The target is thioredoxin.

Target sequence: MEVNDKNFNEEIIESKIPVLIEFWASWCIPCKTIDYLLKELDEEYNGRIKIAKLNIDRNRITPRNYEVTGIPTFLTFKNGEIKEKIVGAQTKQNLIKLIDSVLK

Starting nanobody, numbered sequentially along the chain: EVQLVESGGGLVQAGESLRLSCAASGSSIRDYNAGWYRQPPGKQREGVAAISAVGLASYAESVKGRFAISKANAKNTVYLQMNSLRPEDTAVYYCKVWDDDDEYWGQGTQVTVSS

Structure prediction before any mutation:
């Protein structure tokens, strides 16, 4: 799901299930591949994880607050707390590891 | 209007490094995004690295950890540092700068990596 600076707290921080969020932009070189991977994973996890995206060109507050320095950047949240931050393109296997880690 | 001239290409051995430069003239590139794209022999042009006007970078998976893009606004120049070069990195490398309205391309510089 797409989130923005206005709804970040409600959708990410106050989420009752763990969250994986991608920071992205239209000029991001690997993000098309990542987008397809995230759609697949969303279906495979069937509501066990919330998968979200935030466009850094349209939202300037949240990326600054989490010190996003490159894209894609992935953050995981559980119970409103950040658990991991990973910068750069990731394989499907690495994304699975990231999700499974926050689900535990 | 912006004109871009790439330099720093050449013939190198696998494992070596090169730094490409993209000198801009005509107007400042401070408010532009910048990127490097390459066309390997017989293949389509592909993205390599990009950097936003405010300095956020993005890399192709194949070059992550080996290449670094930077934009030096004071020199009106975009750089690509290429480390640990492989024969697969052989291509013509093109510089691009763009904003919401305009985009400009350089003429390209050949990089050839031999074993």
């Amino acid at each position: 799901m797409e989130v923005n600076d206005k709804n970040f707290n409600e959708e990410i921080i106050e989420s009752k299930i763990p969250v994986l969020i991608e920071f992205w932009a239209s000029w991001c070189i690997p993000c098309k591949t990542i987008d397809y991977l995230l759609k697949e994973l969303d279906e495979e996890y069937n509501g066990r994880i919330k998968i979200a995206k935030l466009n850094i060109d349209r939202n300037r507050i949240t990326p600054r607050n989490y010190e996003v320095t490159g894209i894609p950047t992935f953050l995981t949240f559980k119970n409103g707390e950040i658990k991991e931050k990973i910068v750069g393109a990731q394989t499907k296997q690495n994304l699975i590891k990231l999700i499974d880690s926050v689900l535990k | 209007e912006v004109q871009l001239v790439e330099s720093g290409g050449g013939l190198v051995q696998a494992g070596e490094s090169l730094r490409l430069s993209c000198a801009a003239s005509g107007s400042s590139i401070r408010d532009y995004n910048a990127g490097w794209y390459r066309q390997p022999p017989g293949k389509q042009r592909e993205g390599v690295a990009a950097i936003s006007a405010v300095g956020l970078a993005s890399y192709a998976e194949s070059v992550k950890g080996r290449f670094a893009i930077s934009k030096a606004n004071a020199k009106n120049t975009v750089y690509l540092q290429m480390n640990s070069l492989r024969p697969e990195d052989t291509a013509v490398y093109y510089c691009k700068v763009w904003d919401d309205d305009d985009e400009y391309w350089g003429q390209g510089t050949q990089v050839t990596v031999s074993s």

Nothing here was measured experimentally, and all structures and binding effects are computational predictions.

The first variant carried Y59L in the binder's CDR2, where Y59 only grazed target I29, P30 and I71. With this change included, the binder was predicted to track the starting design closely. L59 brushed the same three residues, suggesting that the tyrosine ring and hydroxyl contributed little. The starting design remained the parent, the design on which each new variant was built.

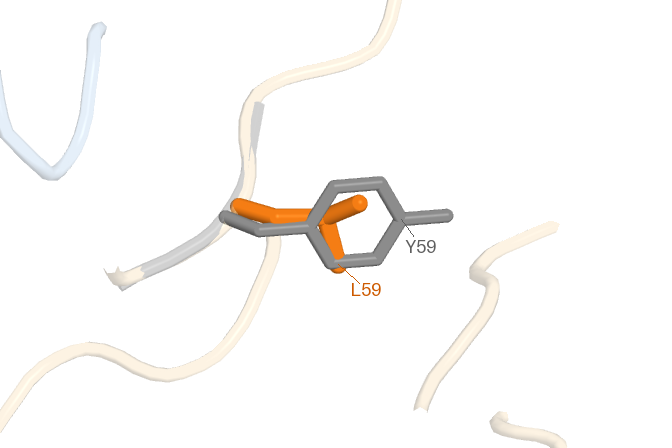
Y59L, with no target residue near enough to draw; close-ups show the old side chain in gray, the new one in orange and target residues in blue. The close-ups each come from a single predicted structure, whose polar contacts are dashed; only those that persist from model to model count as bonds in the text.

R30S replaced a CDR1 arginine that had no steady contact with thioredoxin. The change had a neutral influence on predicted binding. S30 made no lasting contact either, so the charge and length of this side chain probably mattered little. The parent was kept.

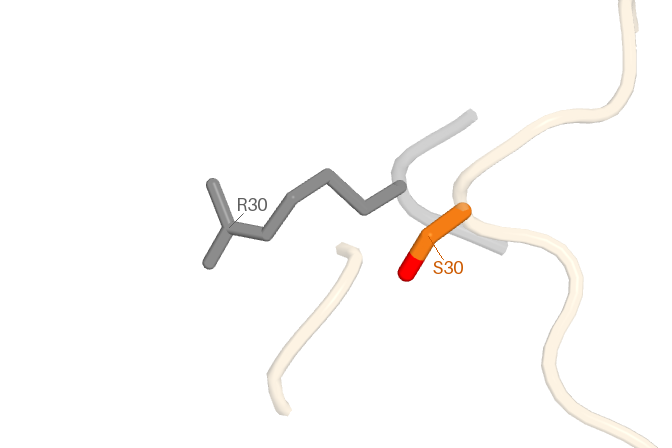
R30S, with no target residue close enough to be shown.

L56F altered a CDR2 leucine that rested against target I56 and T69. The predicted binding outlook was positive, and this variant became the parent. The binder shifted, placing F56 against target W27. Binder S58 gained contact with target C28, while binder W98 packed against and hydrogen-bonded to target S26. In exchange, binder A57 and S58 lost their hold on target I71, including two hydrogen bonds. An aromatic ring is a good partner for tryptophan, which may explain the gain, although the whole rearrangement could have contributed.

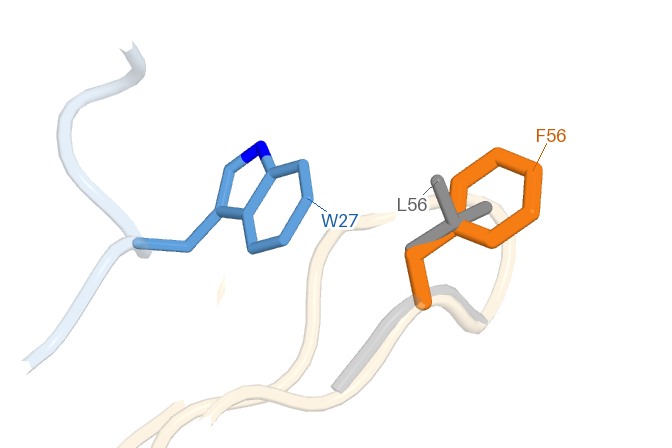
L56F beside target W27.

Next came S58K in CDR2. Binder S58 sat against target W27 and C28 and hydrogen-bonded to the backbone of I29. Set against the parent, this variant was predicted to be a far weaker binder and was discarded. It had no reliable docked position, so no new contacts could be read. Serine fits close to a protein backbone, and lysine probably brought too much length, as well as a charge, into a tight space.

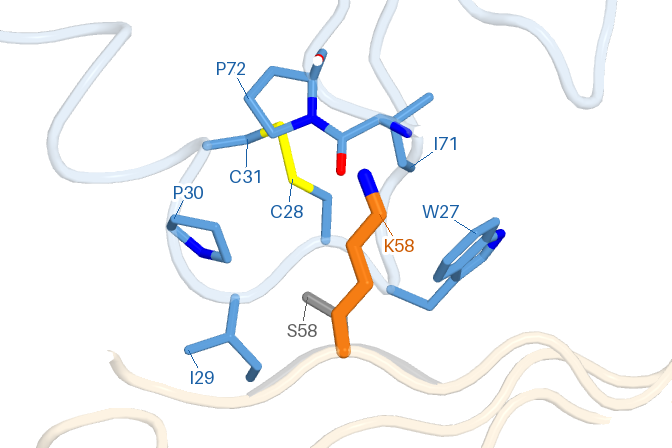
S58K with target W27, C28, I29, P30, C31, I71 and P72.

S58M put an uncharged, flexible side chain in place of the same serine, next to target W27, C28 and I29. With it in place, the binder appeared in the prediction to fall far below the parent, which was retained. Again no dependable complex emerged. Charge alone therefore seemed unable to explain the lysine result, since both replacements were longer than serine and lacked its hydroxyl.

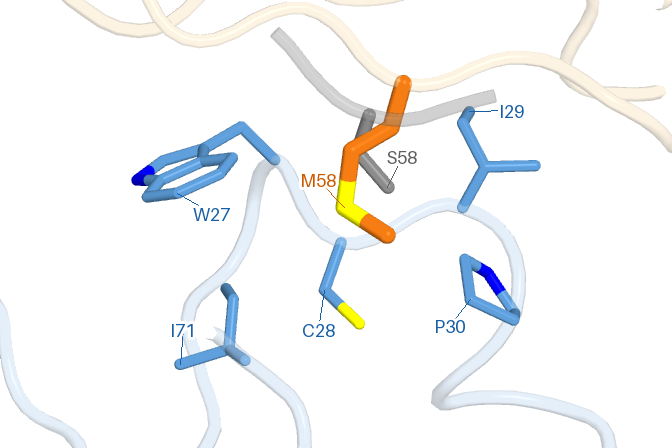
S58M with target W27, C28, I29, P30 and I71.

N33D changed a CDR1 asparagine that hydrogen-bonded to target S26. What it produced was essentially unaltered predicted binding, and it was not carried forward. D33 kept that bond and touched target W27, and binder S58 added a hydrogen bond to the W27 backbone. However, the new carboxylate lay near target D57, and repulsion between the two negative charges may have offset those gains.

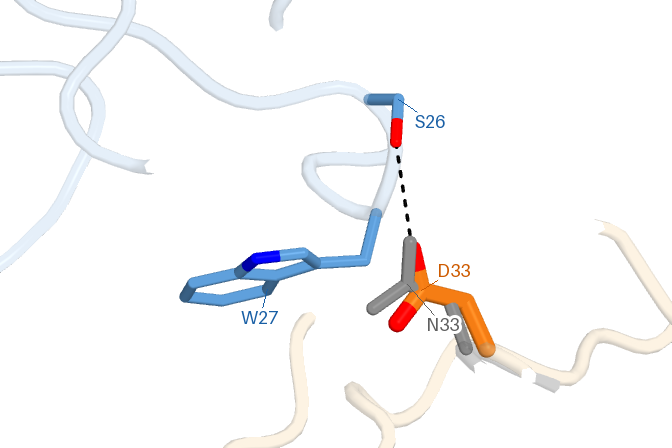
N33D beside target S26 and W27.

S58L introduced a branched hydrocarbon where the binder's serine met target W27, C28 and the I29 backbone. As long as it was included, the binder was expected to underperform the parent by a wide margin, so serine stayed. The variant could not be placed on the target with confidence. Although tryptophan and isoleucine make a greasy neighborhood, leucine probably needed more room than was available, and it had no side-chain group for hydrogen bonding.

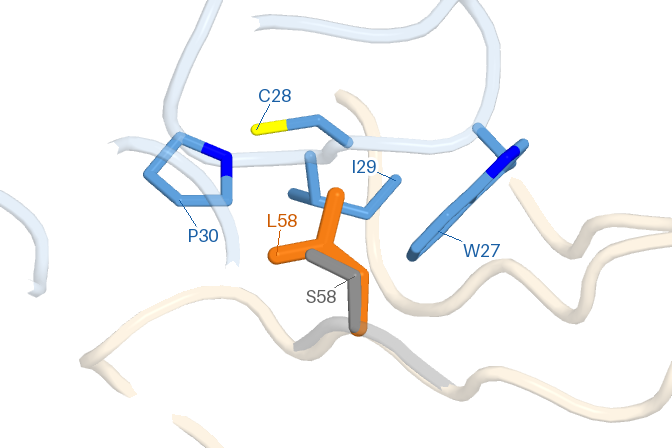
S58L with target W27, C28, I29 and P30.

A50M lengthened a CDR2 alanine whose methyl group lay against target W27 and I29. This change within the binding region strongly disfavored predicted binding and was dropped. No trustworthy binding arrangement was found. When a residue as small as alanine already touches the target, the surfaces are close together, and methionine may have held them apart.

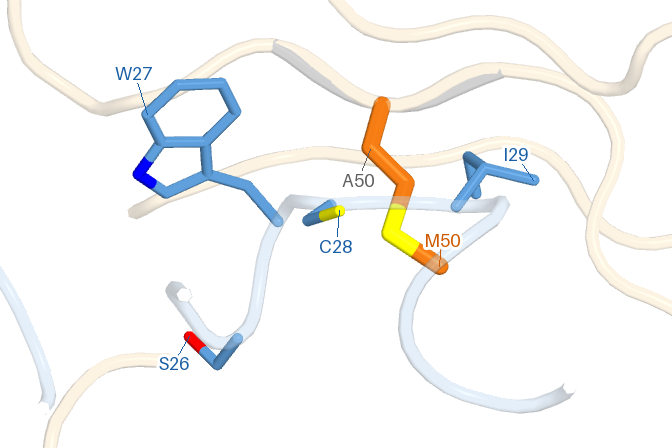
A50M with target S26, W27, C28 and I29.

One variant combined F56Y, S58F and Y59R in CDR2. In the parent, F56 leaned on target W27, S58 contacted W27, C28 and I29, and Y59 skimmed I29 and P30. The predicted outlook was strongly negative, and none of the three was kept. The complex was too uncertain to interpret. A phenyl ring at 58 was a plausible cause given the earlier replacements there, but its effect could not be separated from those of the other two changes.

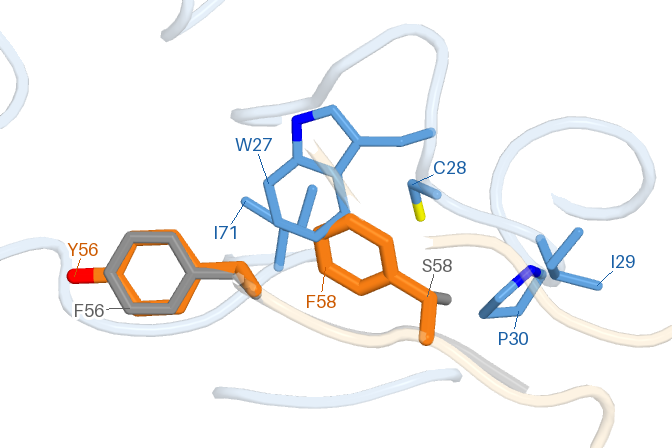
S58F and F56Y with target W27, C28, I29, P30 and I71.

A50P placed proline at the binder alanine that touched target W27 and I29. Compared with the parent, this variant was computed to be a much weaker binder, and alanine was retained. It settled into no convincing position. Proline is compact, but its ring is still larger than a methyl group, restricts the backbone and removes an amide hydrogen. It may have crowded the target or distorted the binder strand leading into CDR2.

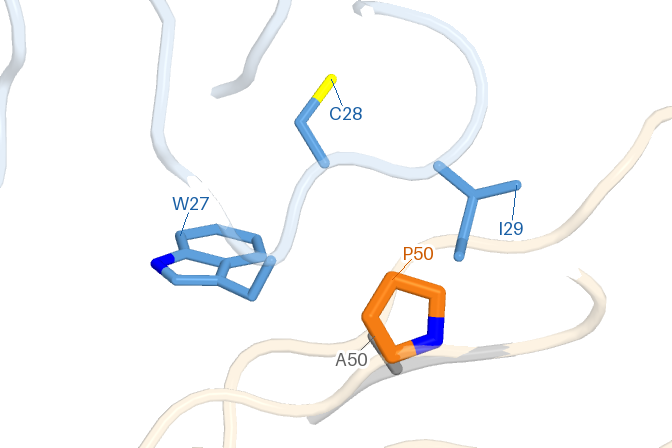
A50P with target W27, C28 and I29.

N33S shortened the CDR1 side chain that hydrogen-bonded to target S26. With serine in place, the binder appeared to match the parent in predicted binding, so the parent stood. S33 had no steady contact, and the binder moved. Its F56 gained packing against target I56, P63 and V68, while its W98 left S26 and its S58 left C28. The bonds to S26 thus seemed dispensable, perhaps because hydrophobic contact elsewhere made up for them.

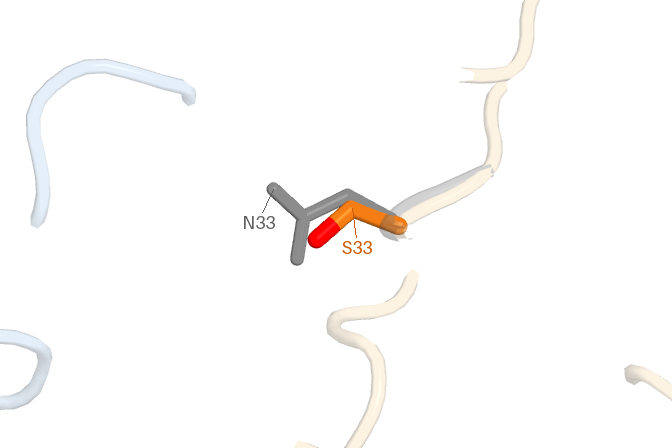
N33S, with no target residue within drawing distance.

S58T added a methyl group to the binder serine that packed against target W27 and C28 and bonded to the I29 backbone. What it produced was tighter predicted binding, and the variant became the parent. T58 preserved those contacts and added a hydrogen bond to the W27 backbone. Unlike lysine, methionine and leucine, threonine keeps a hydroxyl at the same reach as serine. Its methyl may have filled a little spare room and steadied that hydroxyl.

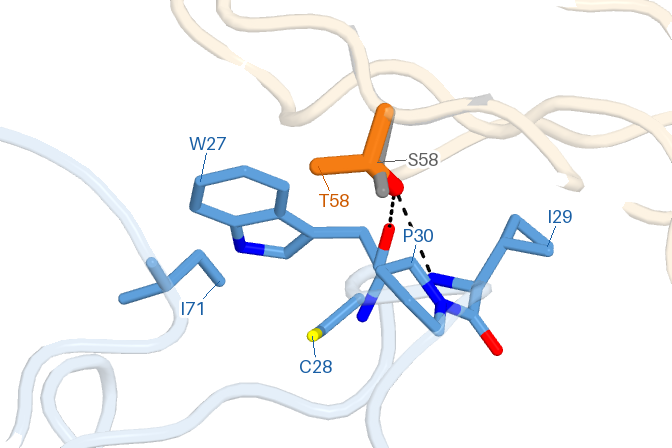
S58T with target W27, C28, I29, P30 and I71.

W98R replaced the CDR3 tryptophan that packed against target S26 and W27 and hydrogen-bonded to S26. As long as arginine occupied this position, the binder was predicted to fall well short of the parent, and the change was rejected. No credible complex was obtained. Arginine can stack on tryptophan, but here a flexible, charged side chain was apparently a poor substitute for a broad hydrophobic ring.

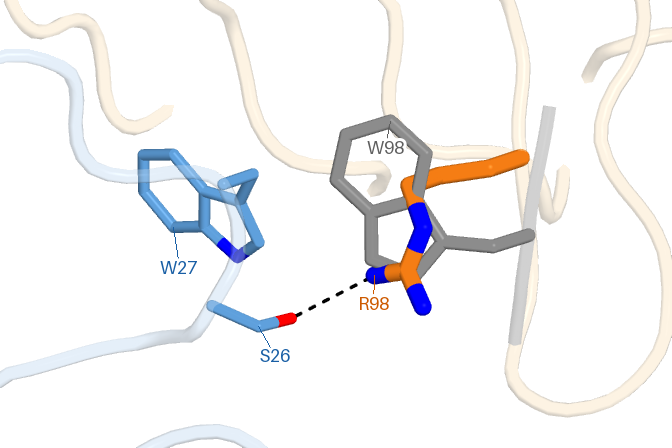
W98R beside target S26 and W27.

N33M, T58F and Y59V were tried together. Binder N33 was now only glancing off target S26, W27 and D57, and Y59 off I29 and P30, whereas T58 packed against W27 and C28 and bonded to the backbones of W27 and I29. The combination heavily disfavored predicted binding, leaving the parent in place. Its position on the target was unresolved. Phenylalanine at 58 was again the natural suspect, being bulky and lacking a hydroxyl, though it was never tested alone.

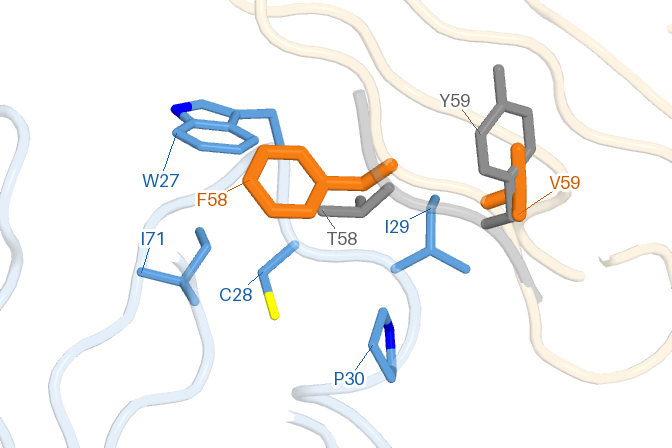
T58F and Y59V with target W27, C28, I29, P30 and I71.

A50R put a long, positively charged residue where the binder's alanine met target W27 and I29. The predicted outlook was decidedly negative, and the variant was set aside. It gave no reliable model of the complex. Methionine, proline and arginine differ widely in chemistry but all exceed alanine in size, so lack of space was the simplest shared explanation.

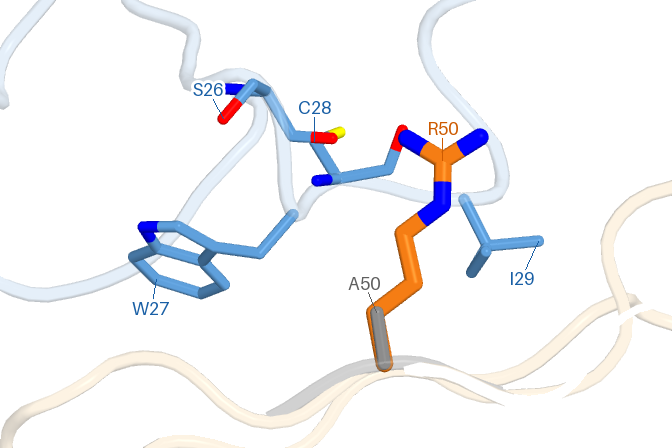
A50R with target S26, W27, C28 and I29.

A57T changed a CDR2 alanine that had no steady target contact in the parent. Set against that parent, the variant was predicted to be a stronger binder and took its place. The binder shifted, and the backbone of T57 hydrogen-bonded to the backbones of target T69 and I71. Binder F56 gained contact with target I56, P63 and V68. Lost were binder A50's contact with target I29, T58's bond to target W27 and W98's bond to target S26. Because the new bonds came from the main chain, the side chain probably acted indirectly: threonine favors the extended shape needed for strand-like pairing.

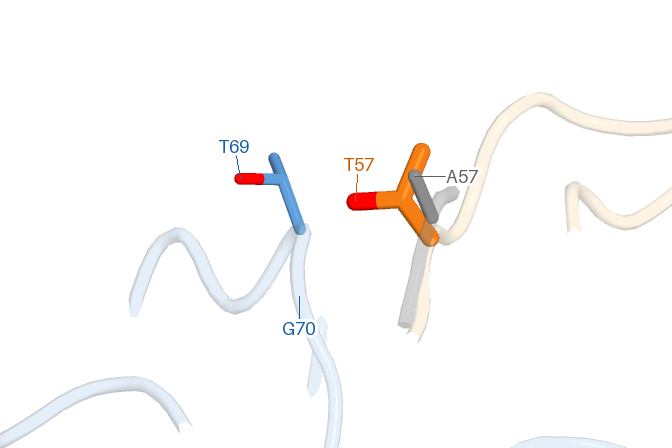
A57T beside target T69 and G70.

T58W placed the largest side chain at a binder position that now packed against target W27, C28, I29 and I71 and bonded to the backbones of I29 and I71. With tryptophan in place, the modelled binder appeared to underperform the parent severely, so threonine stayed. No well-defined complex formed. Like every other large residue tried here, tryptophan probably could not fit where a small hydroxyl-bearing residue did.

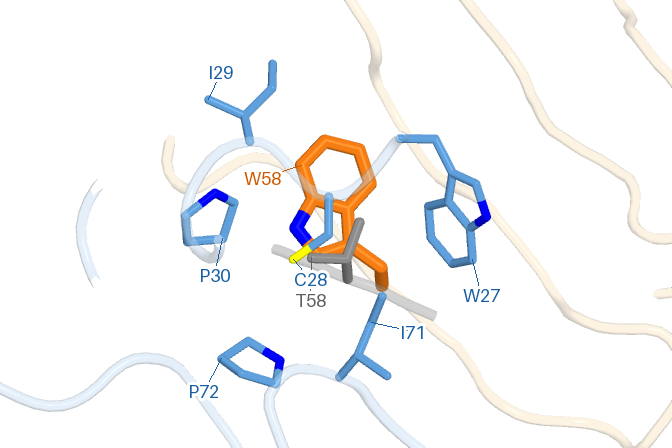
T58W with target W27, C28, I29, P30, I71 and P72.

F56H exchanged the binder ring that touched target W27, I56, P63, V68 and T69 for a smaller, more polar one. It produced roughly unaltered predicted binding and was not adopted. H56 touched only W27, and as the binder moved, T57 lost both backbone bonds and T58 lost packing against target I29. In return, binder Y37 and A50 met I29, and T58 regained its bond to the W27 backbone. The binder seemed to have two comparable ways of sitting, both with a ring at 56 against W27.

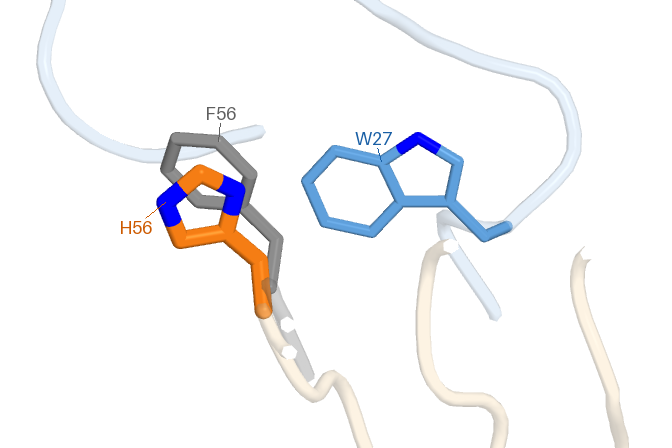
F56H beside target W27.

Another variant joined N33I in CDR1 with W98F and D100E in CDR3. Of the old residues, only W98 had a steady contact, with target W27. With all three changes included, the binder was predicted to outbind the parent, and they were carried forward. I33 now packed against W27, F98 maintained the aromatic contact with it, and E100 made no lasting contact. A more complete hydrophobic wrap around W27 was a plausible reason, but no variant isolated any one of these changes.

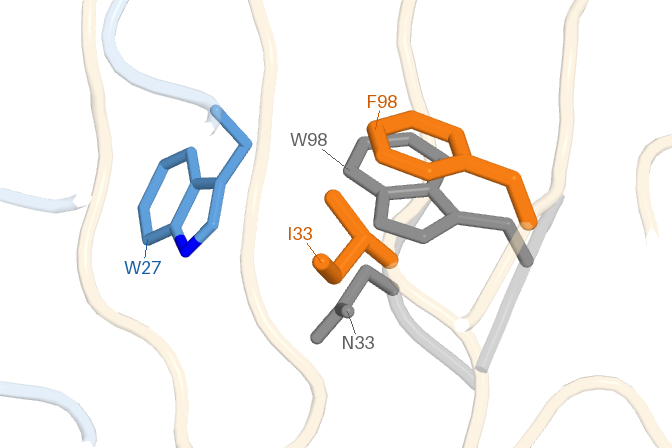
W98F and N33I beside target W27.

That variant was the best overall, carrying N33I, L56F, A57T, S58T, W98F and D100E. It had a confidently modelled interface and was predicted to bind far better than the starting design.

Final sequence: EVQLVESGGGLVQAGESLRLSCAASGSSIRDYIAGWYRQPPGKQREGVAAISAVGFTTYAESVKGRFAISKANAKNTVYLQMNSLRPEDTAVYYCKVFDEDDEYWGQGTQVTVSS

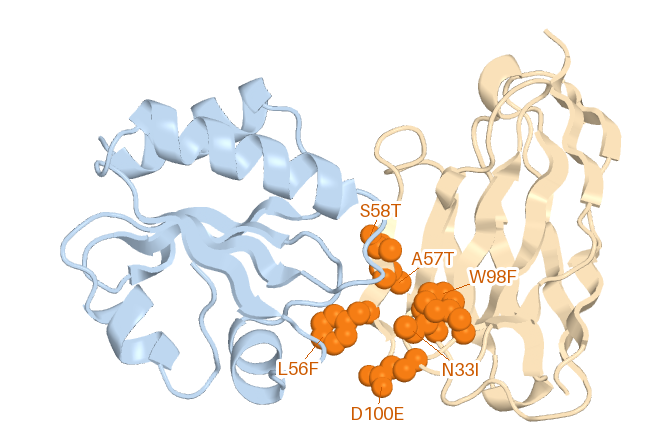
The final complex, with the target in pale blue, the binder in pale orange and the side chains that differ from the start as orange spheres.

The predictions favored a binder that surrounded thioredoxin's W27, which was touched by binder I33, A50, S52, F56, T58 and F98. They favored an aromatic ring at 56, where phenylalanine also reached target I56, P63, V68 and T69 and histidine did about as well. An aromatic residue suited 98, and isoleucine at 33 belonged to the best combination.

The favored design also gripped the target's backbone. Threonine at binder 57 paired through its main chain with target T69 and I71, while 58 needed a small hydroxyl-bearing side chain, preferably threonine, bonded to target I29 and I71. Framework E61 and K64 extended the interface to target G88 and A89 but were never varied. Binder positions 30 and 59 tolerated the single changes tried there.

What the predictions disfavored most was bulk at the closest points of approach, meaning anything tried that was larger than alanine at 50 or threonine at 58, along with arginine in place of the ring at 98.